Q: What is the target, and what is the binder at the start? The target is a thioredoxin domain-containing protein from Coemansia, perhaps one domain of it: MPVTQISDLDELRTAIRSNDRVIVNFGAGCCKNCQIMEPIYDKLSNEYSNIVFISVPIDNDEAVVKKYKIEVIPTFKFFEHSVEAGEVTGAIVCALMKGVKMLTAV
The starting design is an 85-residue minibinder: MSLDEYLRKMDRFLERLEDVDFASPRDRERFFRRFRRLKDKIRREGRPPEEAEVEASIEDERGNRRRYRLRFFADGDNLWVKPIR

Structure prediction before any mutation:
């Protein structure tokens, strides 16, 4: 599935609550580490059709930063049945891939 | 991971639950009471458990009450949470 772009906090909450498995990439377009992770994130979104992959730009969005306590970008947060299952801070490919696998583990 | 780190990550998880829609105020109170008891048990045992669980009743987007066992387990430096029906 293509990565879904969301910039509205209410829309993000709705997506997290409406889908069994959600990953959210908090980042910014001008962020070098975010740019490095983008193709990897896109590839994972096509490999795992049972997960909704979301990207949230945090440029000038203090409300999102405060709510999700984003200190480093990119930050990937993993949600299962609305519950935050885990997070990966920074551009760490192997950690992102492991988190995706943990989210789908049977 | 150390006991202190494990408990700190449990506290961090609790901070992130402020935005979770518990099925009722009673379900929320029950969850926090059980979570506190779980932390106290872990602290008394003196080491991180291989896994730990606490029940949570969460309202889904359609207004339905969903009951989960939230299973905590460490994987490297991370504390993961798996909701199990």
């Amino acid at each position: 599935m293509p990565v879904t772009q969301i910039s509205d906090l209410d829309e993000l909450r709705t997506a997290i609550r409406s889908n069994d498995r959600v990953i959210v990439n908090f980042g910014a377009g001008c962020c070098k580490n975010c740019q490095i992770m983008e193709p990897i994130y896109d590839k994972l979104s096509n490999e795992y059709s049972n997960i909704v992959f979301i990207s949230v730009p945090i440029d000038n969005d203090e409300a999102v930063v405060k709510k999700y306590k984003i200190e480093v970008i990119p930050t990937f947060k993993f949600f299962e049945h609305s519950v935050e299952a885990g997070e990966v801070t920074g551009a760490i490919v192997c950690a992102l891939m492991k988190g995706v696998k943990m989210l789908t583990a049977v | 991971m150390s006991l202190d780190e494990y408990l700190r990550k449990m506290d961090r998880f609790l901070e992130r639950l402020e935005d979770v829609d518990f099925a009722s105020p009673r379900d929320r109170e029950r969850f926090f009471r059980r979570f506190r008891r779980l932390k106290d048990k872990i602290r008394r045992e003196g080491r991180p458990p291989e896994e730990a669980e606490v029940e949570a009743s969460i309202e889904d987007e359609r207004g339905n009450r969903r009951r989960y066992r939230l299973r905590f387990f460490a994987d490297g430096d991370n504390l993961w949470v798996k909701p199990i029906r």
How does it sit?

A: Its first helix, the loop after it and two strands lie along three parts of the target: the helix around Arg13 to Ser18, the strands from Phe78 to Gly86, and the helix from Lys98 to Leu103. The binder's Trp80 is the broadest contact, touching the target's Phe78, Ala85, Gly86, Gly99 and Met102. Around it are charge pairs: binder Asp21 with target Arg13 and Arg17, Arg16 with Glu84, Arg12 with Glu87, Asp75 with Lys98, and Lys82 with Glu80. No one has measured binding here; the structures and the effects described are both calculated by a structure prediction model.

Q: Trial 1 makes two changes to the binder, Asp21 to Ala and Trp80 to Phe. Asp21 pairs with the target's two arginines, and Trp80 is that broad contact. What happens?

A: The variant comes out far behind in the prediction, so the working design stays as it is. Ala21 only grazes the target's Arg17, and Phe80 keeps Gly86, Gly99 and Met102 but loses Phe78 and Ala85. Lost charge and lost aromatic surface may both matter; this pair cannot separate them.

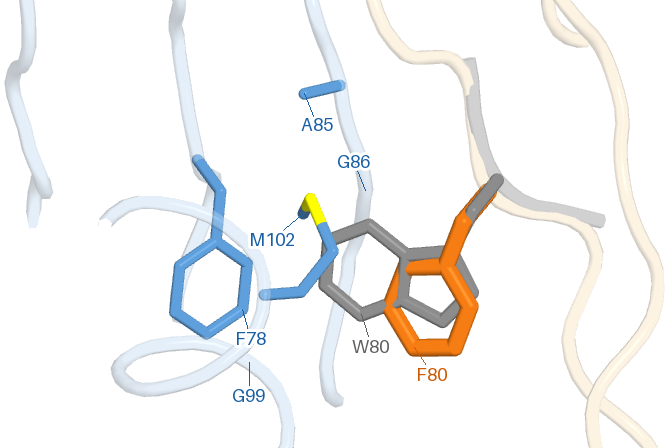
Trp80 to Phe in trial 1, with the old side chain in gray, the new one in orange and the target's Phe78, Ala85, Gly86, Gly99 and Met102 in blue. These views use one predicted model apiece and draw its polar contacts as dashes; the description keeps to bonds found in a majority of the models.

Q: Trial 2 makes the Trp80 to Phe change alone, with Asp21 kept. Does the ring's size matter by itself?

A: Predicted binding is weaker, though not by as much as with the pair, and the change is not kept. Phe80 again misses the target's Phe78 and Ala85. Binder Asp19 gains a salt bridge with the target's Arg13, but Arg12 loses its own with Glu87. The likely reason is size: phenylalanine covers less surface than tryptophan.

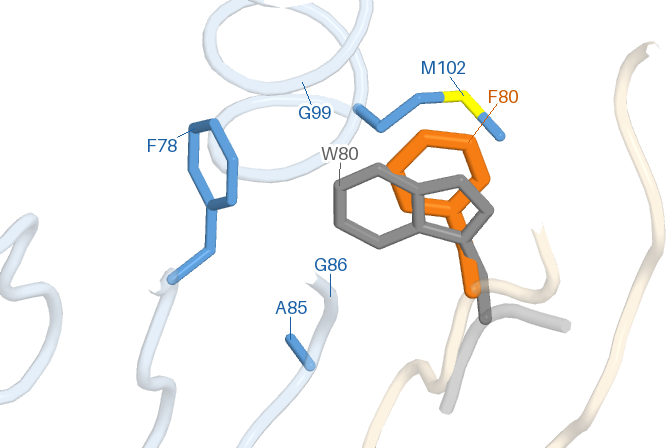
Trp80 to Phe in trial 2, beside the target's Phe78, Ala85, Gly86, Gly99 and Met102.

Q: Trial 3 combines Phe13 to Gly, Asp19 to His and Asp75 to Asn. Phe13 lies against the target's Val83, Asp19 is only marginally in contact near Arg13 and Lys67, and Asp75 pairs with Lys98. How does the trio fare?

A: It falls behind the working design, which carries on unchanged. Gly13 has no lasting contact, His19 hydrogen-bonds to the backbone of the target's Lys67, and Asn75 lies against Met102 instead of pairing with Lys98. Asparagine has no charge to offer that lysine, which may contribute, but no single change can be blamed.

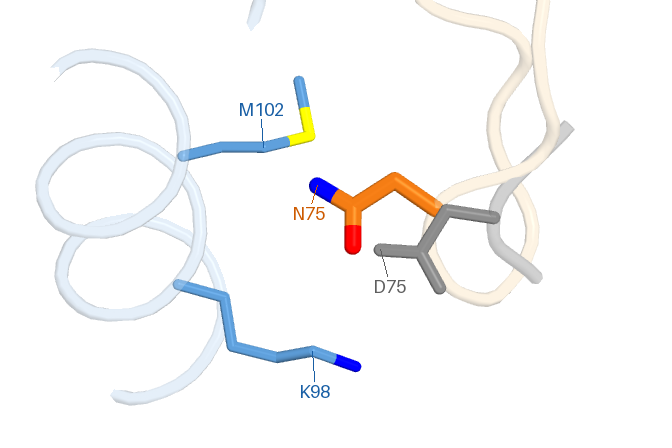
Asp75 to Asn, with the target's Lys98 and Met102.

Q: Trial 4 changes the binder's Tyr68 to Thr. The tyrosine rests against the target's His81. Can a small polar residue stand in?

A: Predicted binding is weaker, so Tyr68 stays. Thr68 makes no lasting contact with the target. Elsewhere the binder gains some, including a salt bridge from Glu18 to the target's Lys67, yet these don't make up the difference. Threonine is probably too small, and lacks the ring, to cover the histidine.

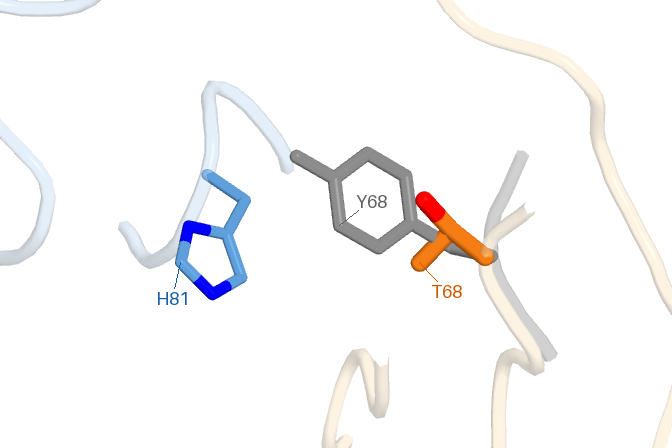
Tyr68 to Thr, with the target's His81.

Q: Trial 5 pairs Asp21 to Glu with Lys82 to His. Asp21 bridges the target's Arg13 and Arg17; Lys82 pairs with Glu80 and hydrogen-bonds to the backbone of Leu103 and Ala105. What is the result?

A: It is a near tie with the working design, and neither change is adopted. Glu21 keeps the salt bridge with Arg13 but not Arg17, while His82 has only marginal contact with Glu80 and Met102. Binder Asp19 picks up contacts with the target's Ile16 and Tyr68. One change may offset the other, but the pair cannot show that.

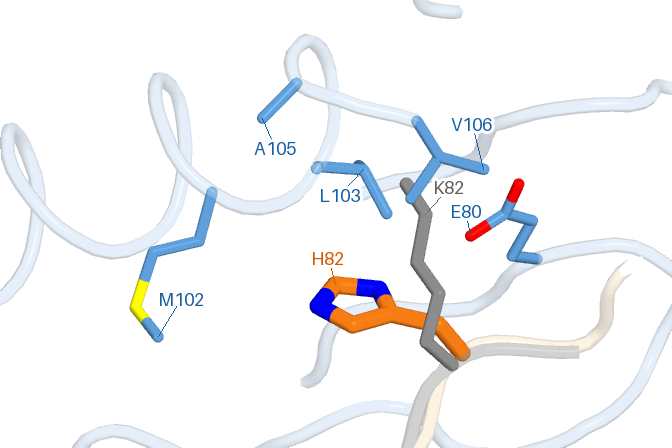
Lys82 to His, with the target's Glu80, Met102, Leu103, Ala105 and Val106.

Q: Trial 6 returns to the binder's Tyr68, still resting on the target's His81, and changes it to Glu. Does a longer, charged side chain work there?

A: This one comes out behind as well, and Tyr68 is kept. Glu68 still lies against His81 and even hydrogen-bonds to it, so contact alone doesn't explain the loss. What glutamate shares with the threonine of trial 4 is the lack of an aromatic ring, which is the likelier reason.

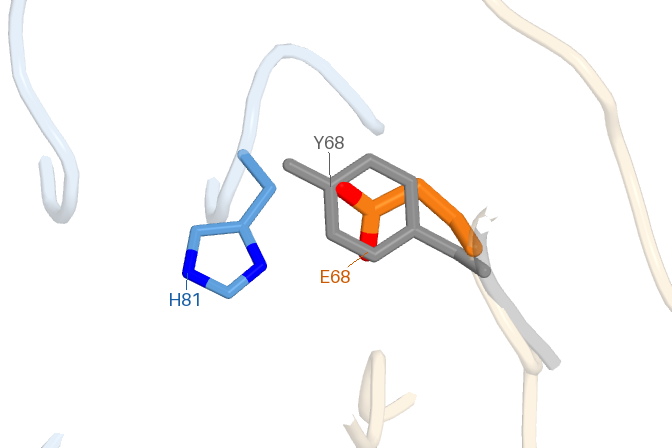
Tyr68 to Glu, with the target's His81.

Q: Trial 7 changes Asp21 to Gly, Leu79 to Phe and Pro83 to Gln. Asp21 holds the target's two arginines, Leu79 is at the edge of contact with Ala85, and Pro83 covers Glu80 and His81. What becomes of them?

A: The drop is large, and the working design is untouched. The prediction no longer places the binder dependably, so the new contacts can't be read. Glycine removes the acid that faces two arginines, a plausible part of the loss, but the three changes are not separated.

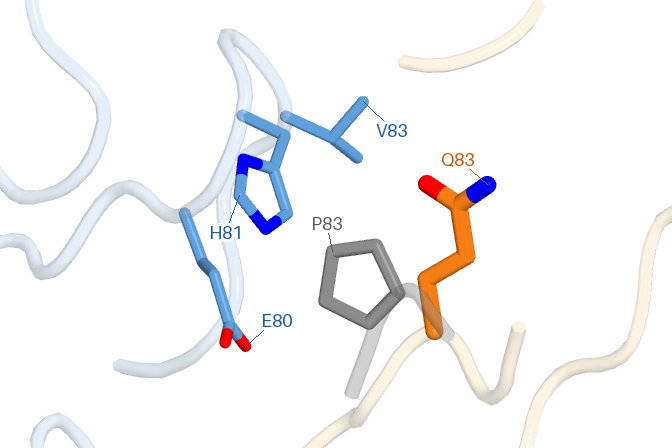
Pro83 to Gln, with the target's Glu80, His81 and Val83.

Q: Trial 8 changes Phe13 to Gln, Arg16 to Pro and Val81 to Gln. Phe13 touches the target's Val83, Arg16 pairs with Glu84 despite Lys77 nearby, and Val81 joins Ala85 through a backbone-to-backbone hydrogen bond. Does the interface hold?

A: Predicted binding is much weaker, and all three changes are dropped. Again the binder has no reliable placement, so there are no contacts to compare. Proline tends to disrupt helices, and position 16 is in one, so that may be part of the trouble.

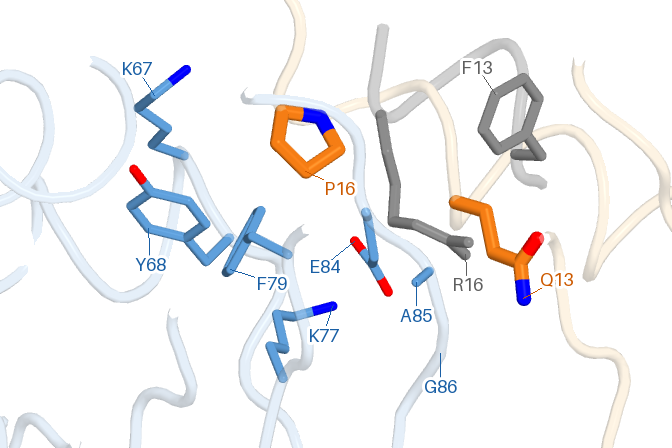
Arg16 to Pro and Phe13 to Gln, with the target's Lys67, Tyr68, Lys77, Phe79, Glu84, Ala85 and Gly86.

Q: Trial 9 goes back to Trp80, with its five target contacts, and changes it to Tyr. Is another aromatic enough?

A: It ranks behind the working design, so Trp80 remains. Of the five residues, Tyr80 keeps only the target's Met102. As with phenylalanine, the ring is smaller than tryptophan's, which probably leaves part of the surface uncovered.

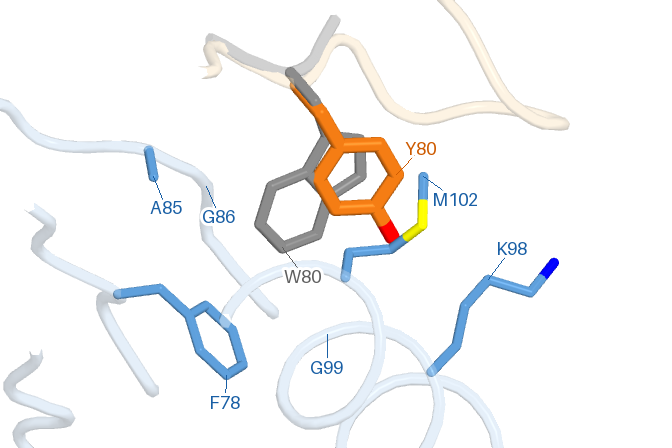
Trp80 to Tyr, with the target's Phe78, Ala85, Gly86, Lys98, Gly99 and Met102.

Q: Trial 10 changes Glu61 to Asn, Trp80 to Met and Lys82 to Gly. Glu61 lies on the target's Arg17 and Ser18, Trp80 is the broad contact, and Lys82 pairs with Glu80. What does the prediction say?

A: It puts the variant far behind, and the working design stands. No dependable placement emerges, so the contacts give no explanation. Methionine has no ring and glycine no side chain, so losing both large groups may well hurt, but their shares are unknown.

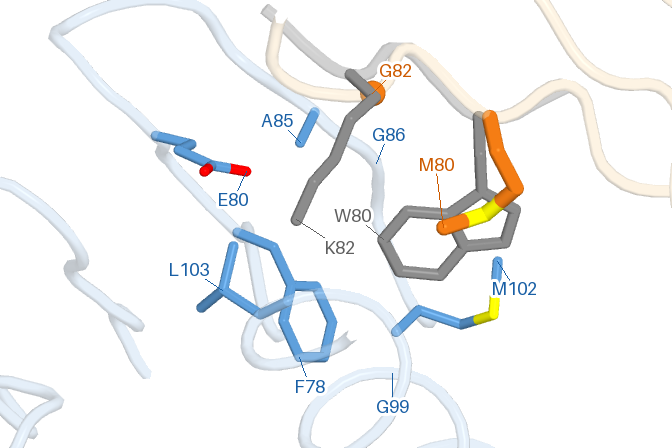
Trp80 to Met and Lys82 to Gly, laid onto the earlier design's pose, with the target's Phe78, Glu80, Ala85, Gly86, Gly99, Met102 and Leu103.

Q: Trial 11 changes the binder's Tyr68 to Phe and Val81 to Leu. Tyr68 covers the target's His81; Val81 lies against Ala85 and shares a backbone hydrogen bond with it. Does either swap matter?

A: Together they make almost no difference, and neither is carried forward. Phe68 still covers His81, and Leu81 keeps both contacts with Ala85. The likely reading is that like replaces like: an aromatic for an aromatic, a greasy side chain for another.

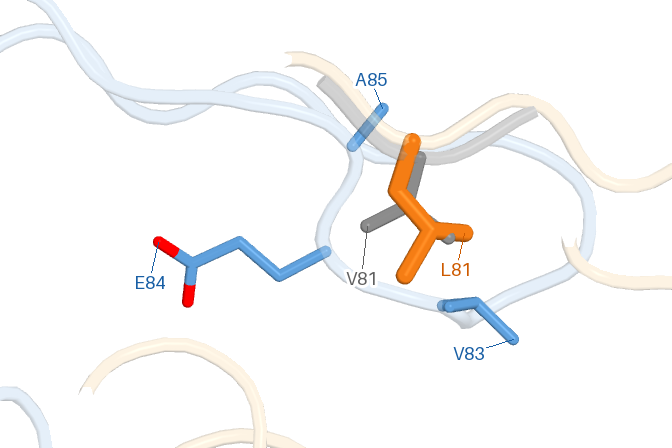
Val81 to Leu, with the target's Val83, Glu84 and Ala85.

Q: Trial 12 changes Asp19 to Thr, Tyr68 to Ile and Phe73 to Val. Asp19 has marginal contact with the target's Arg13 and Lys67, Tyr68 covers His81, and Phe73 lies against Met102. Which way does it go?

A: Predicted binding is weaker, and the trio is set aside. Thr19 now rests on the target's Tyr68, but Ile68 leaves His81 for a slight touch on Val83, and Val73 hardly reaches Met102. Losing the ring at position 68 may contribute, as in trials 4 and 6, though the other two changes are tangled with it.

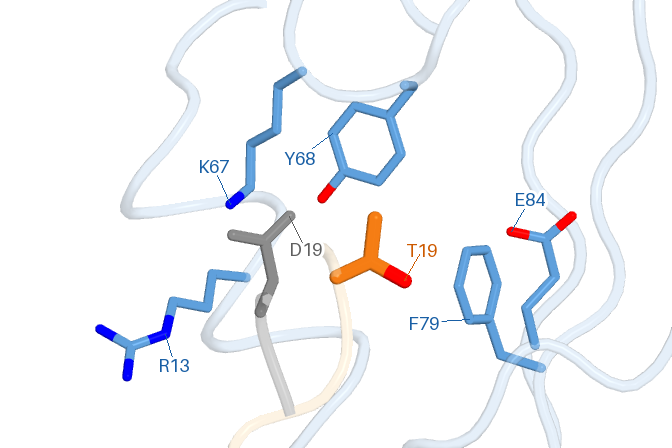
Asp19 to Thr, with the target's Arg13, Lys67, Tyr68, Phe79 and Glu84.

Q: Trial 13 changes Phe73 alone, to Ile. The phenylalanine lies against the target's Met102. What does the branched side chain do?

A: It comes out ahead in the prediction, so Ile73 enters the working design. Ile73 still touches Met102. Nearby in the loop, Asp19 gains a hydrogen bond to the target's Tyr68 and Val20 settles against Val83. Isoleucine is greasy enough to keep the methionine contact, but the contacts don't show why it does better than phenylalanine.

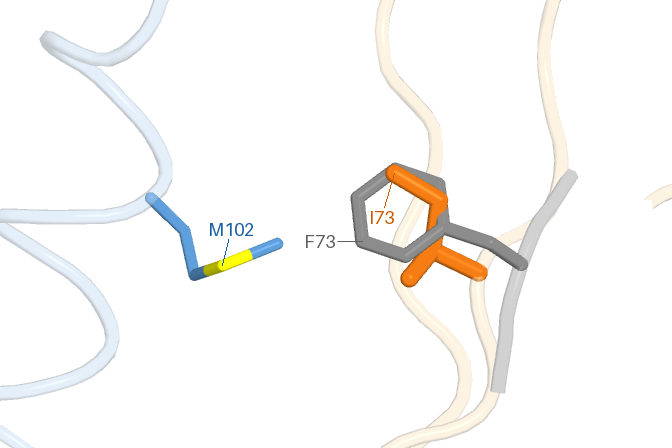
Phe73 to Ile, with the target's Met102.

Q: Trial 14 builds on that with Arg16 to Val and Ile58 to Lys. Arg16 now pairs with the target's Glu84 and Glu87, while Ile58 only skims His81, Ser82 and Val83. How do they do?

A: The variant falls far behind, and the working design keeps Arg16 and Ile58. Val16 still touches Glu84 but makes no salt bridge, and Lys58 hydrogen-bonds to the backbone of His81. The loop contacts gained in trial 13 disappear too. Valine cannot answer the acidic charge, a likely part of the loss, though Lys58 may share in it.

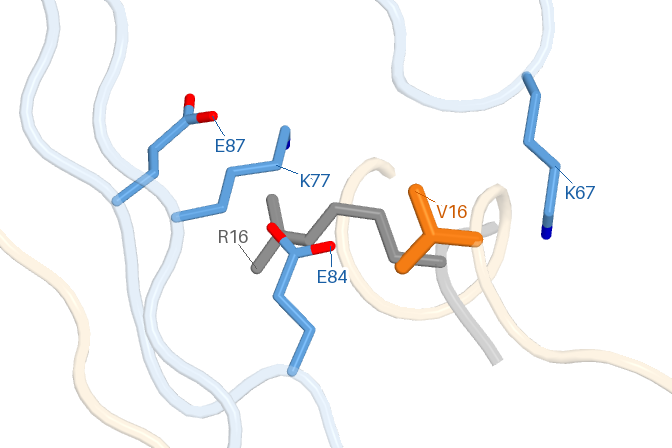
Arg16 to Val, with the target's Lys67, Lys77, Glu84 and Glu87.

Q: Trial 15 changes Phe13 to Ser and Asp21 to Glu. Phe13 rests on the target's Val83; Asp21 currently pairs with Arg17. What follows?

A: Predicted binding is stronger, and both changes join the working design. Ser13 has no lasting contact, while Glu21 pairs with both Arg13 and Arg17. Binder Glu59 also pairs with Arg17, although Asp19 loses its links to the target's Lys67 and Tyr68. The longer acid may reach the two arginines better, but the gain belongs to the pair.

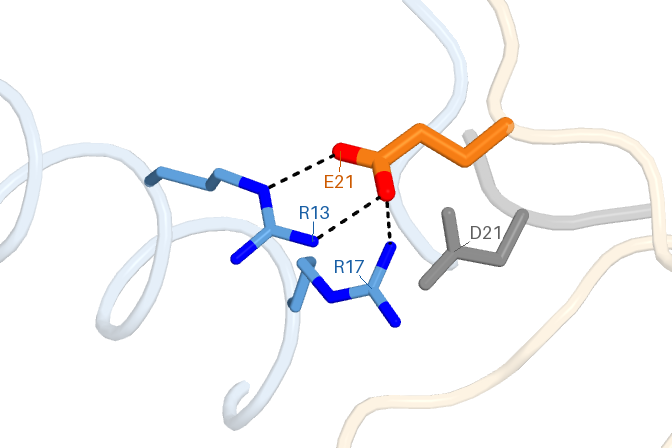
Asp21 to Glu, with the target's Arg13 and Arg17.

Q: Trial 16 changes Val20 to Glu and Ile58 to Phe. Val20 lies against the target's Val83, and Ile58 still has only marginal contact. Does the loop accept the acid?

A: The result is far behind, so both residues are restored. The binder shifts on the target: Glu20 only brushes Arg17, Phe58 has no lasting contact, and Glu21 loses its salt bridge with Arg13. Replacing a greasy residue with a charged one beside Val83 is a plausible cause, but Phe58 could be involved.

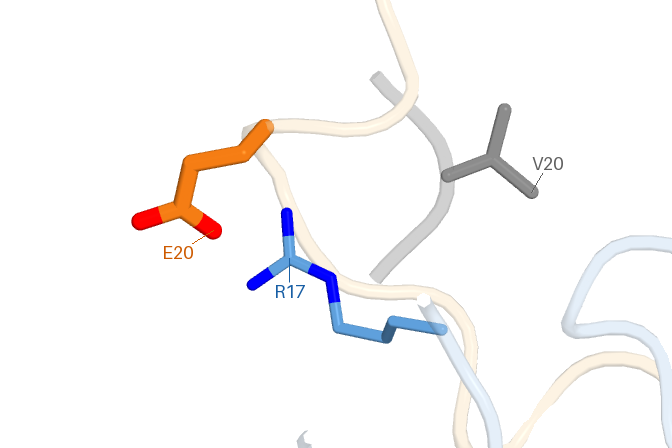
Val20 to Glu, with the old binder laid onto the new pose and the target's Arg17 drawn.

Q: Trial 17 changes Asp19 to Tyr, Ile58 to Met and Glu61 to Pro. Asp19 has slight contact with the target's Lys67, Ile58 skims the strand, and Glu61 lies on Arg17 and Ser18. What changes?

A: The trio comes out ahead, and all three are carried into the working design. Tyr19 touches the target's Arg13, Ile16, Tyr68 and Phe79, hydrogen-bonds to Tyr68, and bonds through its own backbone to Arg17. Met58 is still marginal, and Pro61 keeps Ser18 only. The large aromatic at 19 probably helps by covering more surface, though the trial doesn't isolate it.

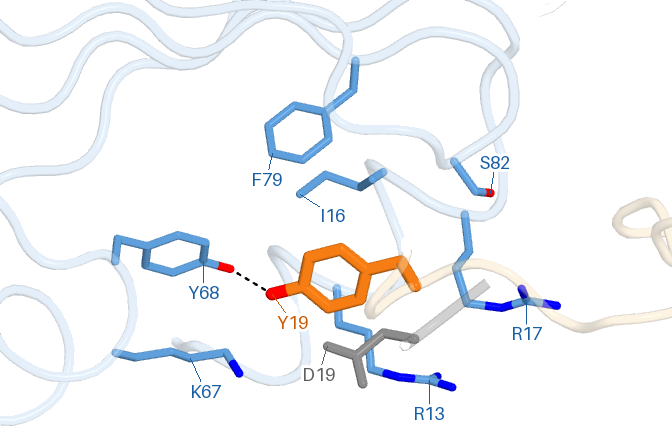
Asp19 to Tyr, with the old binder laid onto the new pose and the target's Arg13, Ile16, Arg17, Lys67, Tyr68, Phe79 and Ser82.

Q: Where does the working design end up?

A: The last version is the overall best, predicted to be far better than the start. It carries Ser13, Tyr19, Glu21, Met58, Pro61 and Ile73: MSLDEYLRKMDRSLERLEYVEFASPRDRERFFRRFRRLKDKIRREGRPPEEAEVEASMEDPRGNRRRYRLRFIADGDNLWVKPIR

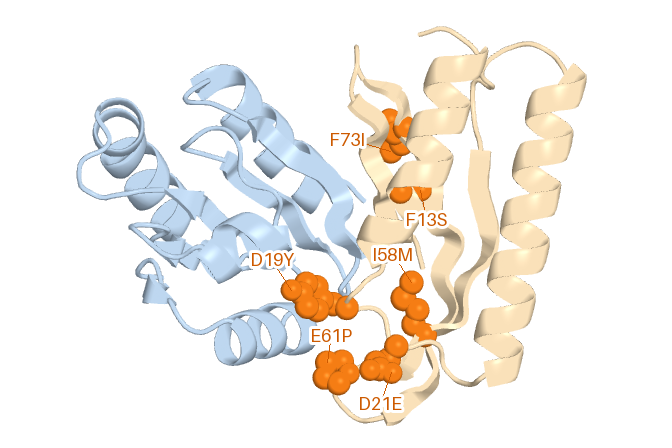
The whole final complex, with the target in pale blue, the binder in pale orange and the side chains that differ from the start as orange spheres.

Q: What does this target seem to want from a binder?

A: The predictions favor a large aromatic center with charges matched around it. Position 80 wants tryptophan: phenylalanine and tyrosine each lose ground alone. Position 68 wants an aromatic ring over the target's His81; threonine and glutamate fail alone, while phenylalanine holds level alongside Leu81. Position 73 favors isoleucine against Met102; valine appears only in a losing trio.

Q: And the charges and the loop?

A: An acid at 21 suits the target's Arg13 and Arg17, and arginine at 16 suits Glu84. Asp75 facing Lys98 and Lys82 facing Glu80 also look worth keeping, though histidine at 82 costs little when paired with Glu21. In the loop, a tyrosine at 19 and a greasy residue at 20 look favorable. Most of this rests on combined changes, so it is weaker evidence than the single swaps at 68, 73 and 80.

Q: What should be avoided?

A: The predictions speak against shrinking Trp80, losing the ring at 68, putting proline at 16 within the helix, and placing an acid at 20. Phe13 seems dispensable, since Ser13 sits in an improved design, but glycine and glutamine there appear only in losing combinations. New contacts are no guarantee either: Glu68 gains a hydrogen bond and still falls behind.